Student: The target is a MATH domain and coiled-coil domain-containing protein, At3g58410-like, from Macadamia integrifolia, or possibly one domain of it. The site is a surface of strands and loops, and the design is a 69-residue minibinder.

The target sequence is: MTAGAISCNHIWKIEKFSELVKEFHSSEVFTAGDHKWRVNIWPKGNREEKGKSLSLFLELNDLTTLLPGRGVYVEAQLRVVDQVNGKHVERKFTVWFNDSIKTWGWGNFLSLNSLINQSKGYLVKDVCIIEAHLQLIGAIEKLGQKLE

The starting design is: MVTKKEKKKAAYRFFEEIDKLQLELQKKGLEGKEEKIEKEAKKIFEKIFAKFGDGSSFPLKEAFSLLKQ

A model of the two together, with the target as the first chain:
Amino acid sequence: MTAGAISCNHIWKIEKFSELVKEFHSSEVFTAGDHKWRVNIWPKGNREEKGKSLSLFLELNDLTTLLPGRGVYVEAQLRVVDQVNGKHVERKFTVWFNDSIKTWGWGNFLSLNSLINQSKGYLVKDVCIIEAHLQLIGAIEKLGQKLE
Amino acid sequence: MVTKKEKKKAAYRFFEEIDKLQLELQKKGLEGKEEKIEKEAKKIFEKIFAKFGDGSSFPLKEAFSLLKQ
């Protein structure tokens, strides 16, 4: 059996969600596959999504991987948890993270109307739960080396 | 006649082009357009790997595995 892809499931419980005053907030840095990551949230949307959607992005926070010619190929799923009915909002993507592409995600991850609708279970007692599931397919440490 | 060295070089070129695609999509706020990303990535793959045979069975994951060899 060859070494399989590395996977990680990180949970970010955001308490007192309505009290988030900055335009965006970041999770604690977490480790997956010897790389450092975090999730960035815009509670009221970024860029064109301001006032329309919650925005949610995954960030590669590993300086070594961010060097030119290096990168990490990732299959990722971001989730806003439905704490009542289990009908989570899930977005999947596959990204080549590197020094040019440090974040990837969805500006329109979840509409604000759905987020604040208490019957949908995304905010319960002012708590929002975010999950990130990463499957690291591989890392390239020698991309800048000349091939023969 | 395609050598292992040539396959690796093509795989590196592929990821360089993917990087350009991702940058363009990020500038336009289109990160969430997965179907468009897959379509454009397939075009890049076909352009780079045309000499290596049928590119329809050569997904991004398999291109990366060539870099591991």

How do they fit together?

Tutor: All the structures and outcomes here are computed predictions about the interface, not measurements. On the binder's first helix, Phe15 and Gln22 lie against target Trp96, and Asp19 hydrogen-bonds to target Asn98. In the following loop, Glu31 meets target Phe57 and Trp104. The second helix touches target Phe93, and the third covers target Tyr73 and the stretch from Ile137 to Ile140.

Student: Does the binder attach better after Leu23→Ala and Lys61→Tyr?

Tutor: No, it is predicted to attach about as before. On the first helix, Leu23 rests on target Ser100 and Ile101, while alanine only grazes Ile101. On the third, tyrosine loosens the contact of Lys61 with target Ile137. Neither original contact seems essential, and the starting design remains the current lead.

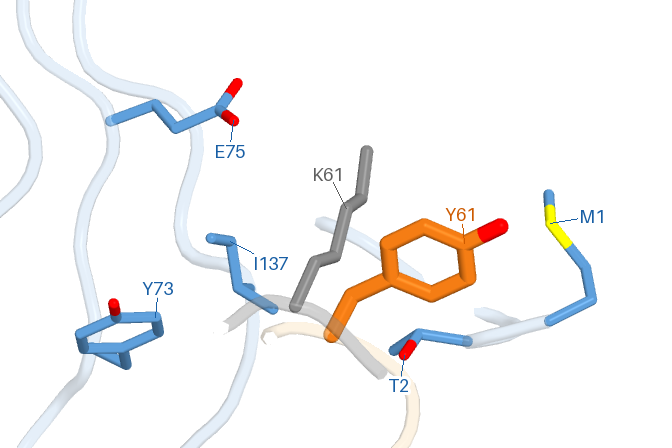
Lys61→Tyr near target Thr2, Tyr73 and Ile137, with the old side chain gray, the new one orange and target residues blue. Throughout, dashed lines are the polar contacts of just the one model drawn; the description keeps to bonds found in a majority of the models.

Student: Would you expect Gly32→Lys to destabilise the complex?

Tutor: Yes, the complex is likely destabilised. This loop glycine sits lightly against target Gly105 and Trp106, and with lysine the binder cannot be placed reliably. A long side chain may not fit, or the loop may need glycine's flexibility.

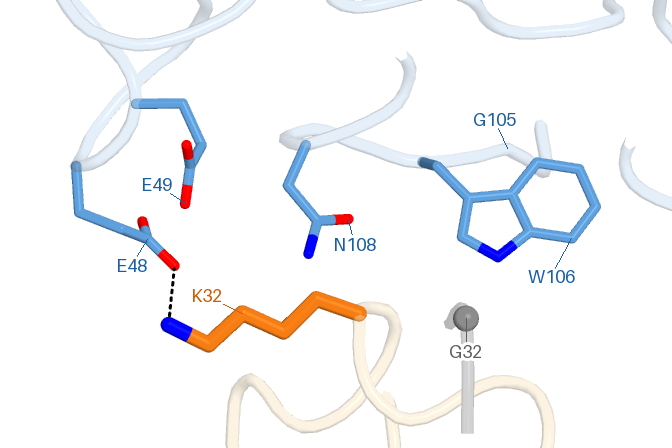
Gly32→Lys beside target Glu48, Gly105 and Trp106.

Student: Would Glu31→Lys, Leu60→Met and Phe64→His together raise or lower binding?

Tutor: Lower it, the predictions suggest. These swaps alter both the loop lying on target Phe57 and Trp104 and the third-helix face on target Tyr73. No dependable bound arrangement emerges, so the loss cannot be traced to one swap.

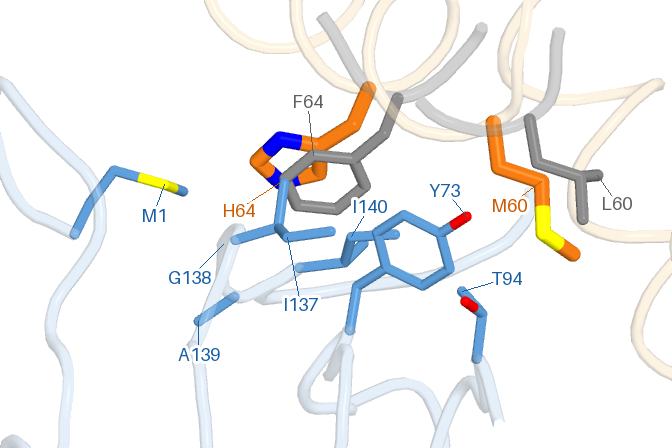
Phe64→His and Leu60→Met with target Tyr73 and Ile137 to Ile140.

Student: Is Phe64→Ala alone likely to strengthen binding?

Tutor: No, it is predicted to be neutral. Phe64 spreads across target Tyr73, Trp96 and Ile137 to Ile140, whereas alanine reaches only Ile137. A new backbone hydrogen bond between binder Gly32 and target Gly105 may compensate, but the contacts don't really explain why losing the ring costs so little. Phe64 stays.

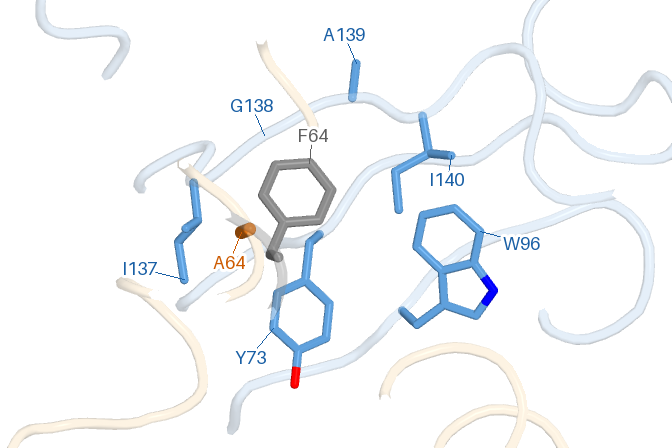
Phe64→Ala among target Tyr73, Trp96 and Ile137 to Ile140.

Student: After Lys68→Asn, does the binder hold the target better?

Tutor: Yes, it is predicted to attach far better. Near the end of the third helix, Lys68 only brushes target Ile137 and Gly138. Asparagine hydrogen-bonds to the backbone of target Ala139, Glu141 and Lys142, although binder Lys61 slips off target Ile137. A short amide can both donate and accept hydrogen bonds, which probably suits this exposed backbone. This candidate becomes the current lead.

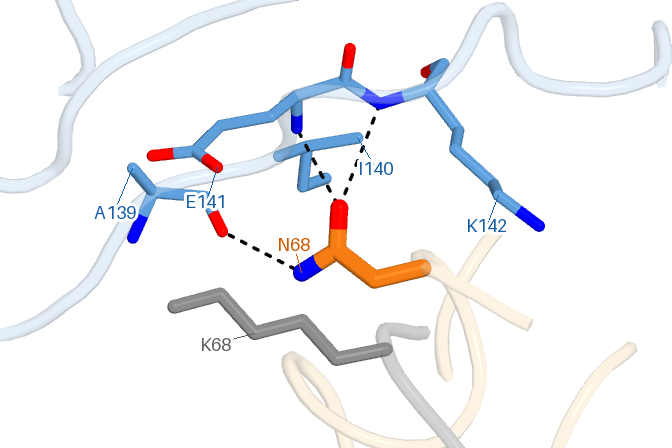
Lys68→Asn beside target Ala139 to Lys142, with the old binder laid onto the new pose.

Student: Would Glu31→Met, Ile37→Met and Asn68→Thr destabilise that complex?

Tutor: Yes, it is expected to be much less stable. In the current lead, Glu31 and the second helix's Ile37 both lean on target Trp104, while Asn68 holds the target backbone. This candidate has no trustworthy placement. Threonine may be too short to replace the amide, but either methionine could also contribute.

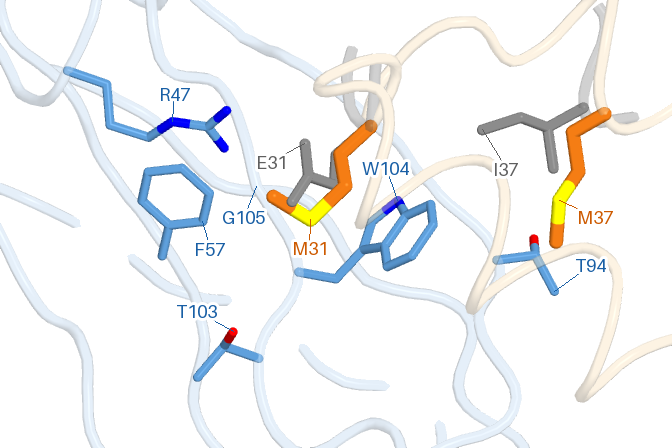
Glu31→Met and Ile37→Met near target Phe57, Thr103 and Trp104.

Student: Relative to the current lead, would Phe64→Tyr raise or lower binding?

Tutor: Lower it sharply, by prediction. Tyrosine keeps target Tyr73 but leaves Ile137 to Ile140, and binder Asn68 loses its bonds to target Ala139 and Glu141. Since alanine is tolerated in the starting design, the trouble is probably accommodating the extra hydroxyl, which may shift the helix and pull Asn68 out of position.

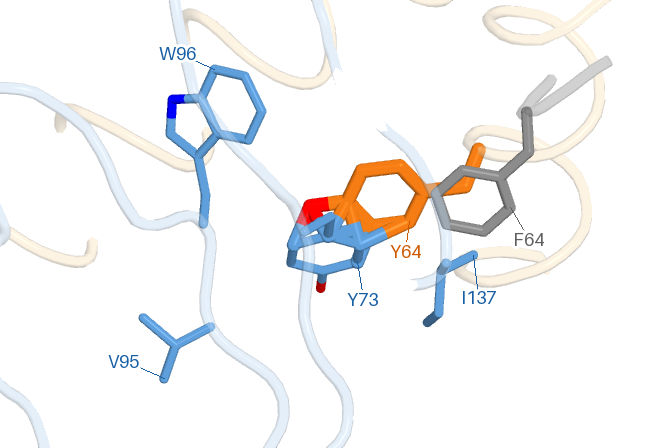
Phe64→Tyr with target Tyr73, Trp96 and Ile137, the old binder laid onto the new pose.

Student: Is Leu67→Met likely to strengthen binding?

Tutor: No, modelled binding hardly changes. Either hydrophobic side chain reaches from the third helix to target Ile140. Binder Asn68 gains a bond from its backbone to target Lys142, while binder Phe15 loses touch with Ile140. It looks like an even trade, and Leu67 stays.

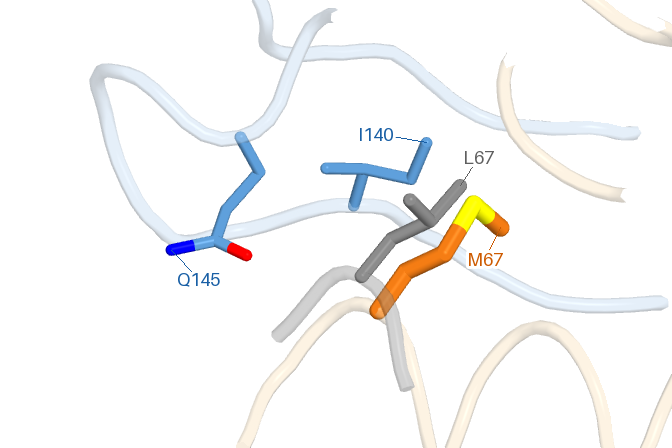
Leu67→Met beside target Ile140 and Gln145.

Student: Does the binder attach better with Asp19→Thr and Glu34→Ser?

Tutor: Yes, it is predicted to attach better. Thr19 keeps the hydrogen bond to target Asn98 and adds one to Trp96. On the second helix, Glu34 rests against target Lys92, whereas serine only skims Lys92 and Trp106. Binder Gln26 also settles onto target Trp104. A neutral hydroxyl may suit the edge of this aromatic patch better than a carboxylate, though neither swap is tested alone. Both enter the current lead.

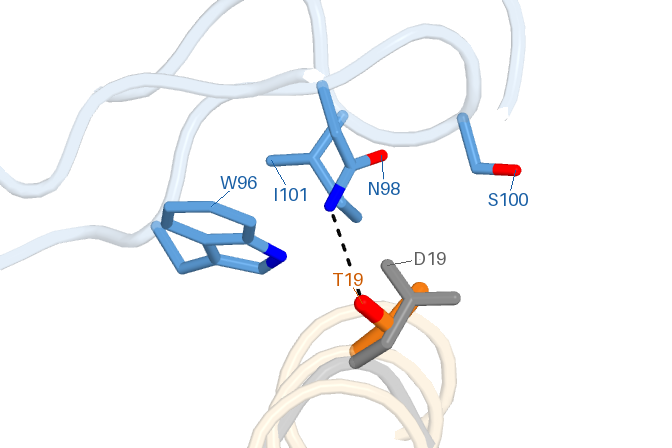
Asp19→Thr with target Trp96, Asn98, Ser100 and Ile101.

Student: Would you expect Lys61→Ile and Gln69→Asn to destabilise the complex?

Tutor: No, its predicted stability stays about the same. Lys61 scarcely reaches target Thr2, and the terminal Gln69 just grazes target Lys142. Neither replacement makes a lasting contact, but there seems little to lose. Neither is kept.

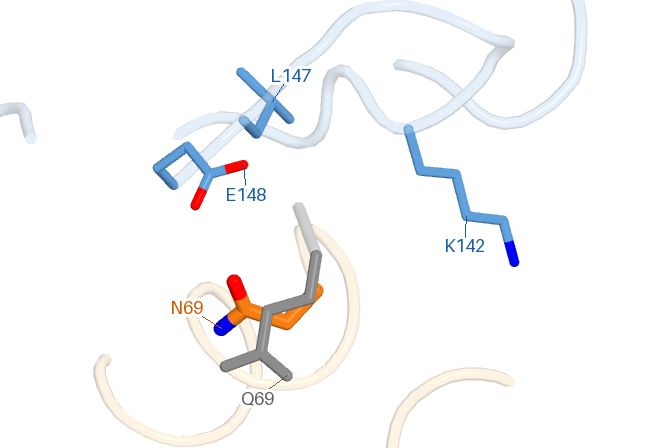
Gln69→Asn near target Lys142, Leu147 and Glu148.

Student: Which way would Lys8→Pro with Glu31→Met move binding?

Tutor: Down, according to the prediction. Pro8 lies closer against target Leu147 than lysine does, and Met31 preserves the contacts with target Phe57 and Trp104, including the backbone hydrogen bond. The second helix gains some packing, but binder Asn68 loses its bond to the backbone of target Lys142. Proline may distort the first helix, or glutamate's charge may matter; the pair leaves that open.

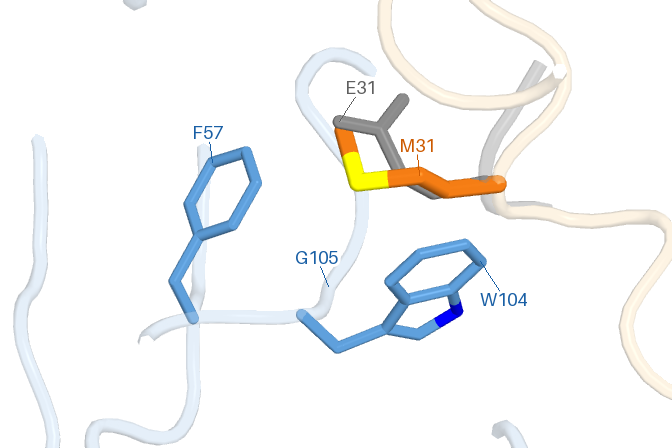
Glu31→Met beside target Phe57, Trp104 and Gly105.

Student: Are Gln26→Met, Glu31→Lys and Lys61→Arg likely to strengthen binding?

Tutor: No, they are predicted to weaken it. On the first helix, Met26 still covers target Trp104 but cannot make glutamine's hydrogen bond to the backbone of target Thr103. Lys31 bonds to Thr103 instead and loses the backbone bond to Trp104, while Arg61 finds no steady partner. Gains along the second helix, including a bond from Glu38 to target Thr94, apparently don't make up for disturbing the original polar contacts.

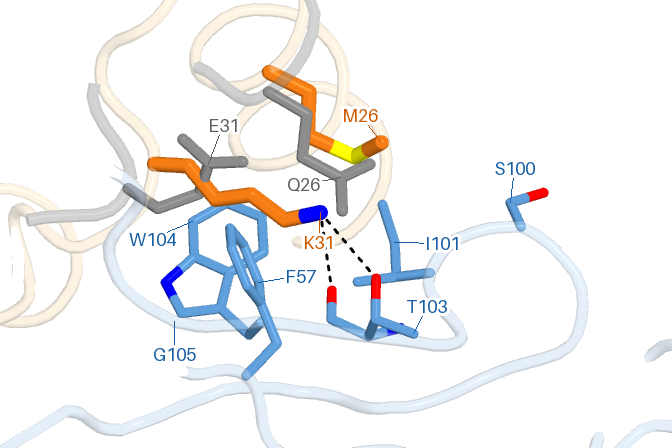
Glu31→Lys and Gln26→Met with target Phe57, Thr103 and Trp104.

Student: Does the binder attach better after Phe15→Leu and Ile18→Leu?

Tutor: No, about as before in the prediction. Both sit on the first helix. Leu15 retains target Trp96 and Ile140, and Leu18 keeps Trp96 while adding target Tyr73. Binder Phe64 trades target Ile137 for Trp96. This patch seems to accept different hydrophobic shapes, and the current lead is unchanged.

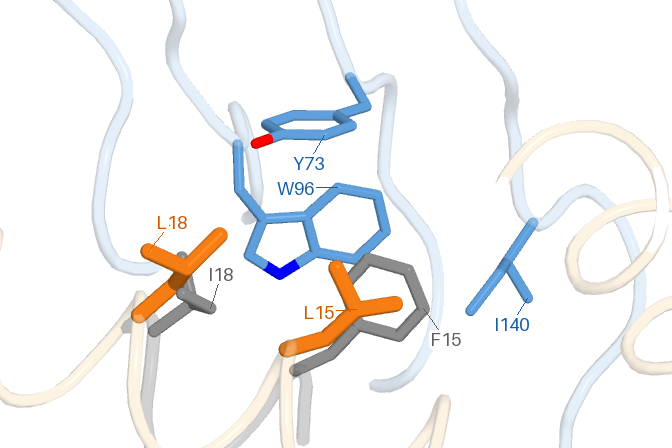
Phe15→Leu and Ile18→Leu among target Tyr73, Trp96 and Ile140.

Student: Would Asn68→Trp destabilise the complex?

Tutor: Yes, the modelled complex is less stable. Tryptophan lies over target Gly138 and Ala139 but gives up the hydrogen bonds to the backbone of Ala139, Glu141 and Lys142. Bulk appears to be a poor substitute for a well-placed amide.

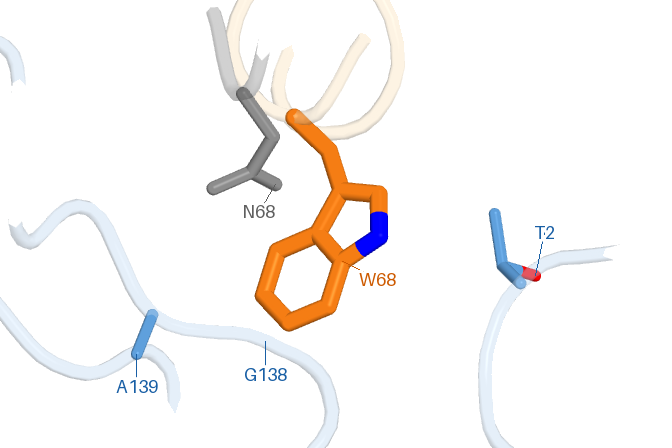
Asn68→Trp near target Thr2, Gly138 and Ala139, with the old binder laid onto the new pose.

Student: Would Leu23→Asn raise or lower binding?

Tutor: Neither; binding is expected to stay about level. Asparagine remains against target Ile101 and turns the contact with target Ser100 into a hydrogen bond. Binder Leu25 and Gln26 come away from target Trp104, which may cancel any benefit. The swap is not carried forward.

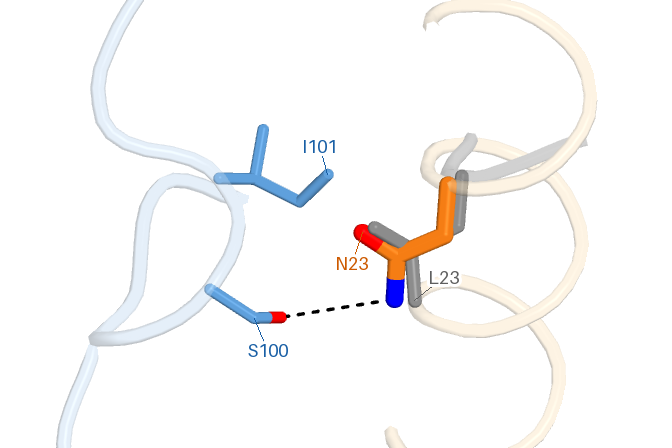
Leu23→Asn beside target Ser100 and Ile101.

Student: Are Leu23→Ile, Glu38→Asp and Ala41→Val likely to strengthen binding?

Tutor: Yes, predicted binding improves. Ile23 keeps target Ile101 but lets go of Ser100. On the second helix, neither Glu38 nor Asp38 has a steady target partner, and Val41 just reaches target Tyr73, which alanine does not. Further off, target Gln145 gains packing from binder Tyr12 and a hydrogen bond from the backbone of binder Leu67. The local contacts explain little, so the helices may be settling differently. All these swaps are kept.

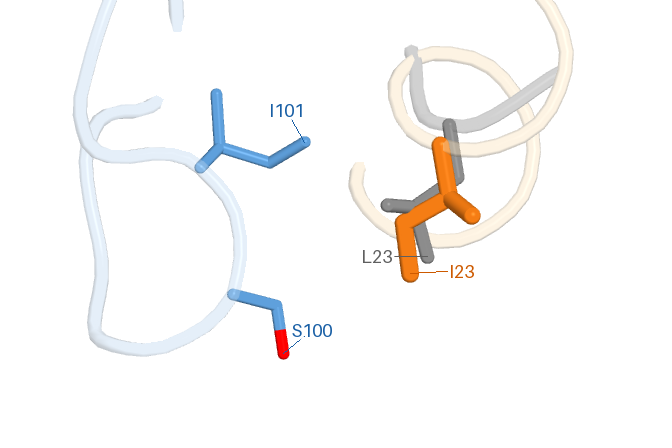
Leu23→Ile beside target Ser100 and Ile101.

Student: Which design comes out best overall?

Tutor: That candidate, which is predicted to bind far better than the start, with a confidently modelled interface. It carries Asp19→Thr, Leu23→Ile, Glu34→Ser, Glu38→Asp, Ala41→Val and Lys68→Asn.

Its sequence is: MVTKKEKKKAAYRFFEEITKLQIELQKKGLEGKSEKIDKEVKKIFEKIFAKFGDGSSFPLKEAFSLLNQ

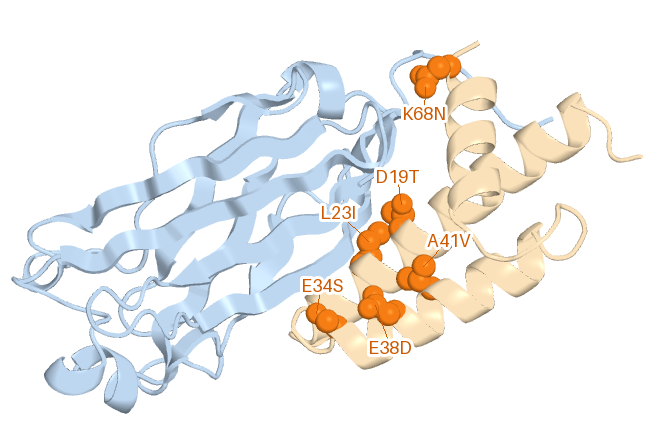
The whole final complex, with the target pale blue, the binder pale orange and side chains that differ from the start as orange spheres.

Student: So what does this target want from a binder?

Tutor: Most clearly, the predictions favor asparagine at binder position 68, bonding to the backbone of target Ala139, Glu141 and Lys142. Nearby, hydrophobic side chains at binder positions 15, 18, 60, 64 and 67 cover target Tyr73, Trp96 and Ile140, with some freedom of shape. Binder Gln22 and Gln26 offer amides to the backbone of target Trp96 and Thr103. The predictions also favor Thr19, reaching target Trp96 and Asn98, together with Ser34, and Ile23 together with Asp38 and Val41, though only as groups. Binder positions 23 and 61 appear tolerant.

They disfavor tyrosine at binder position 64, tryptophan at 68 and lysine in place of Gly32. Every candidate that replaces Glu31 also fares worse, always alongside other swaps, so the cautious choice is to preserve that binder loop against target Trp104.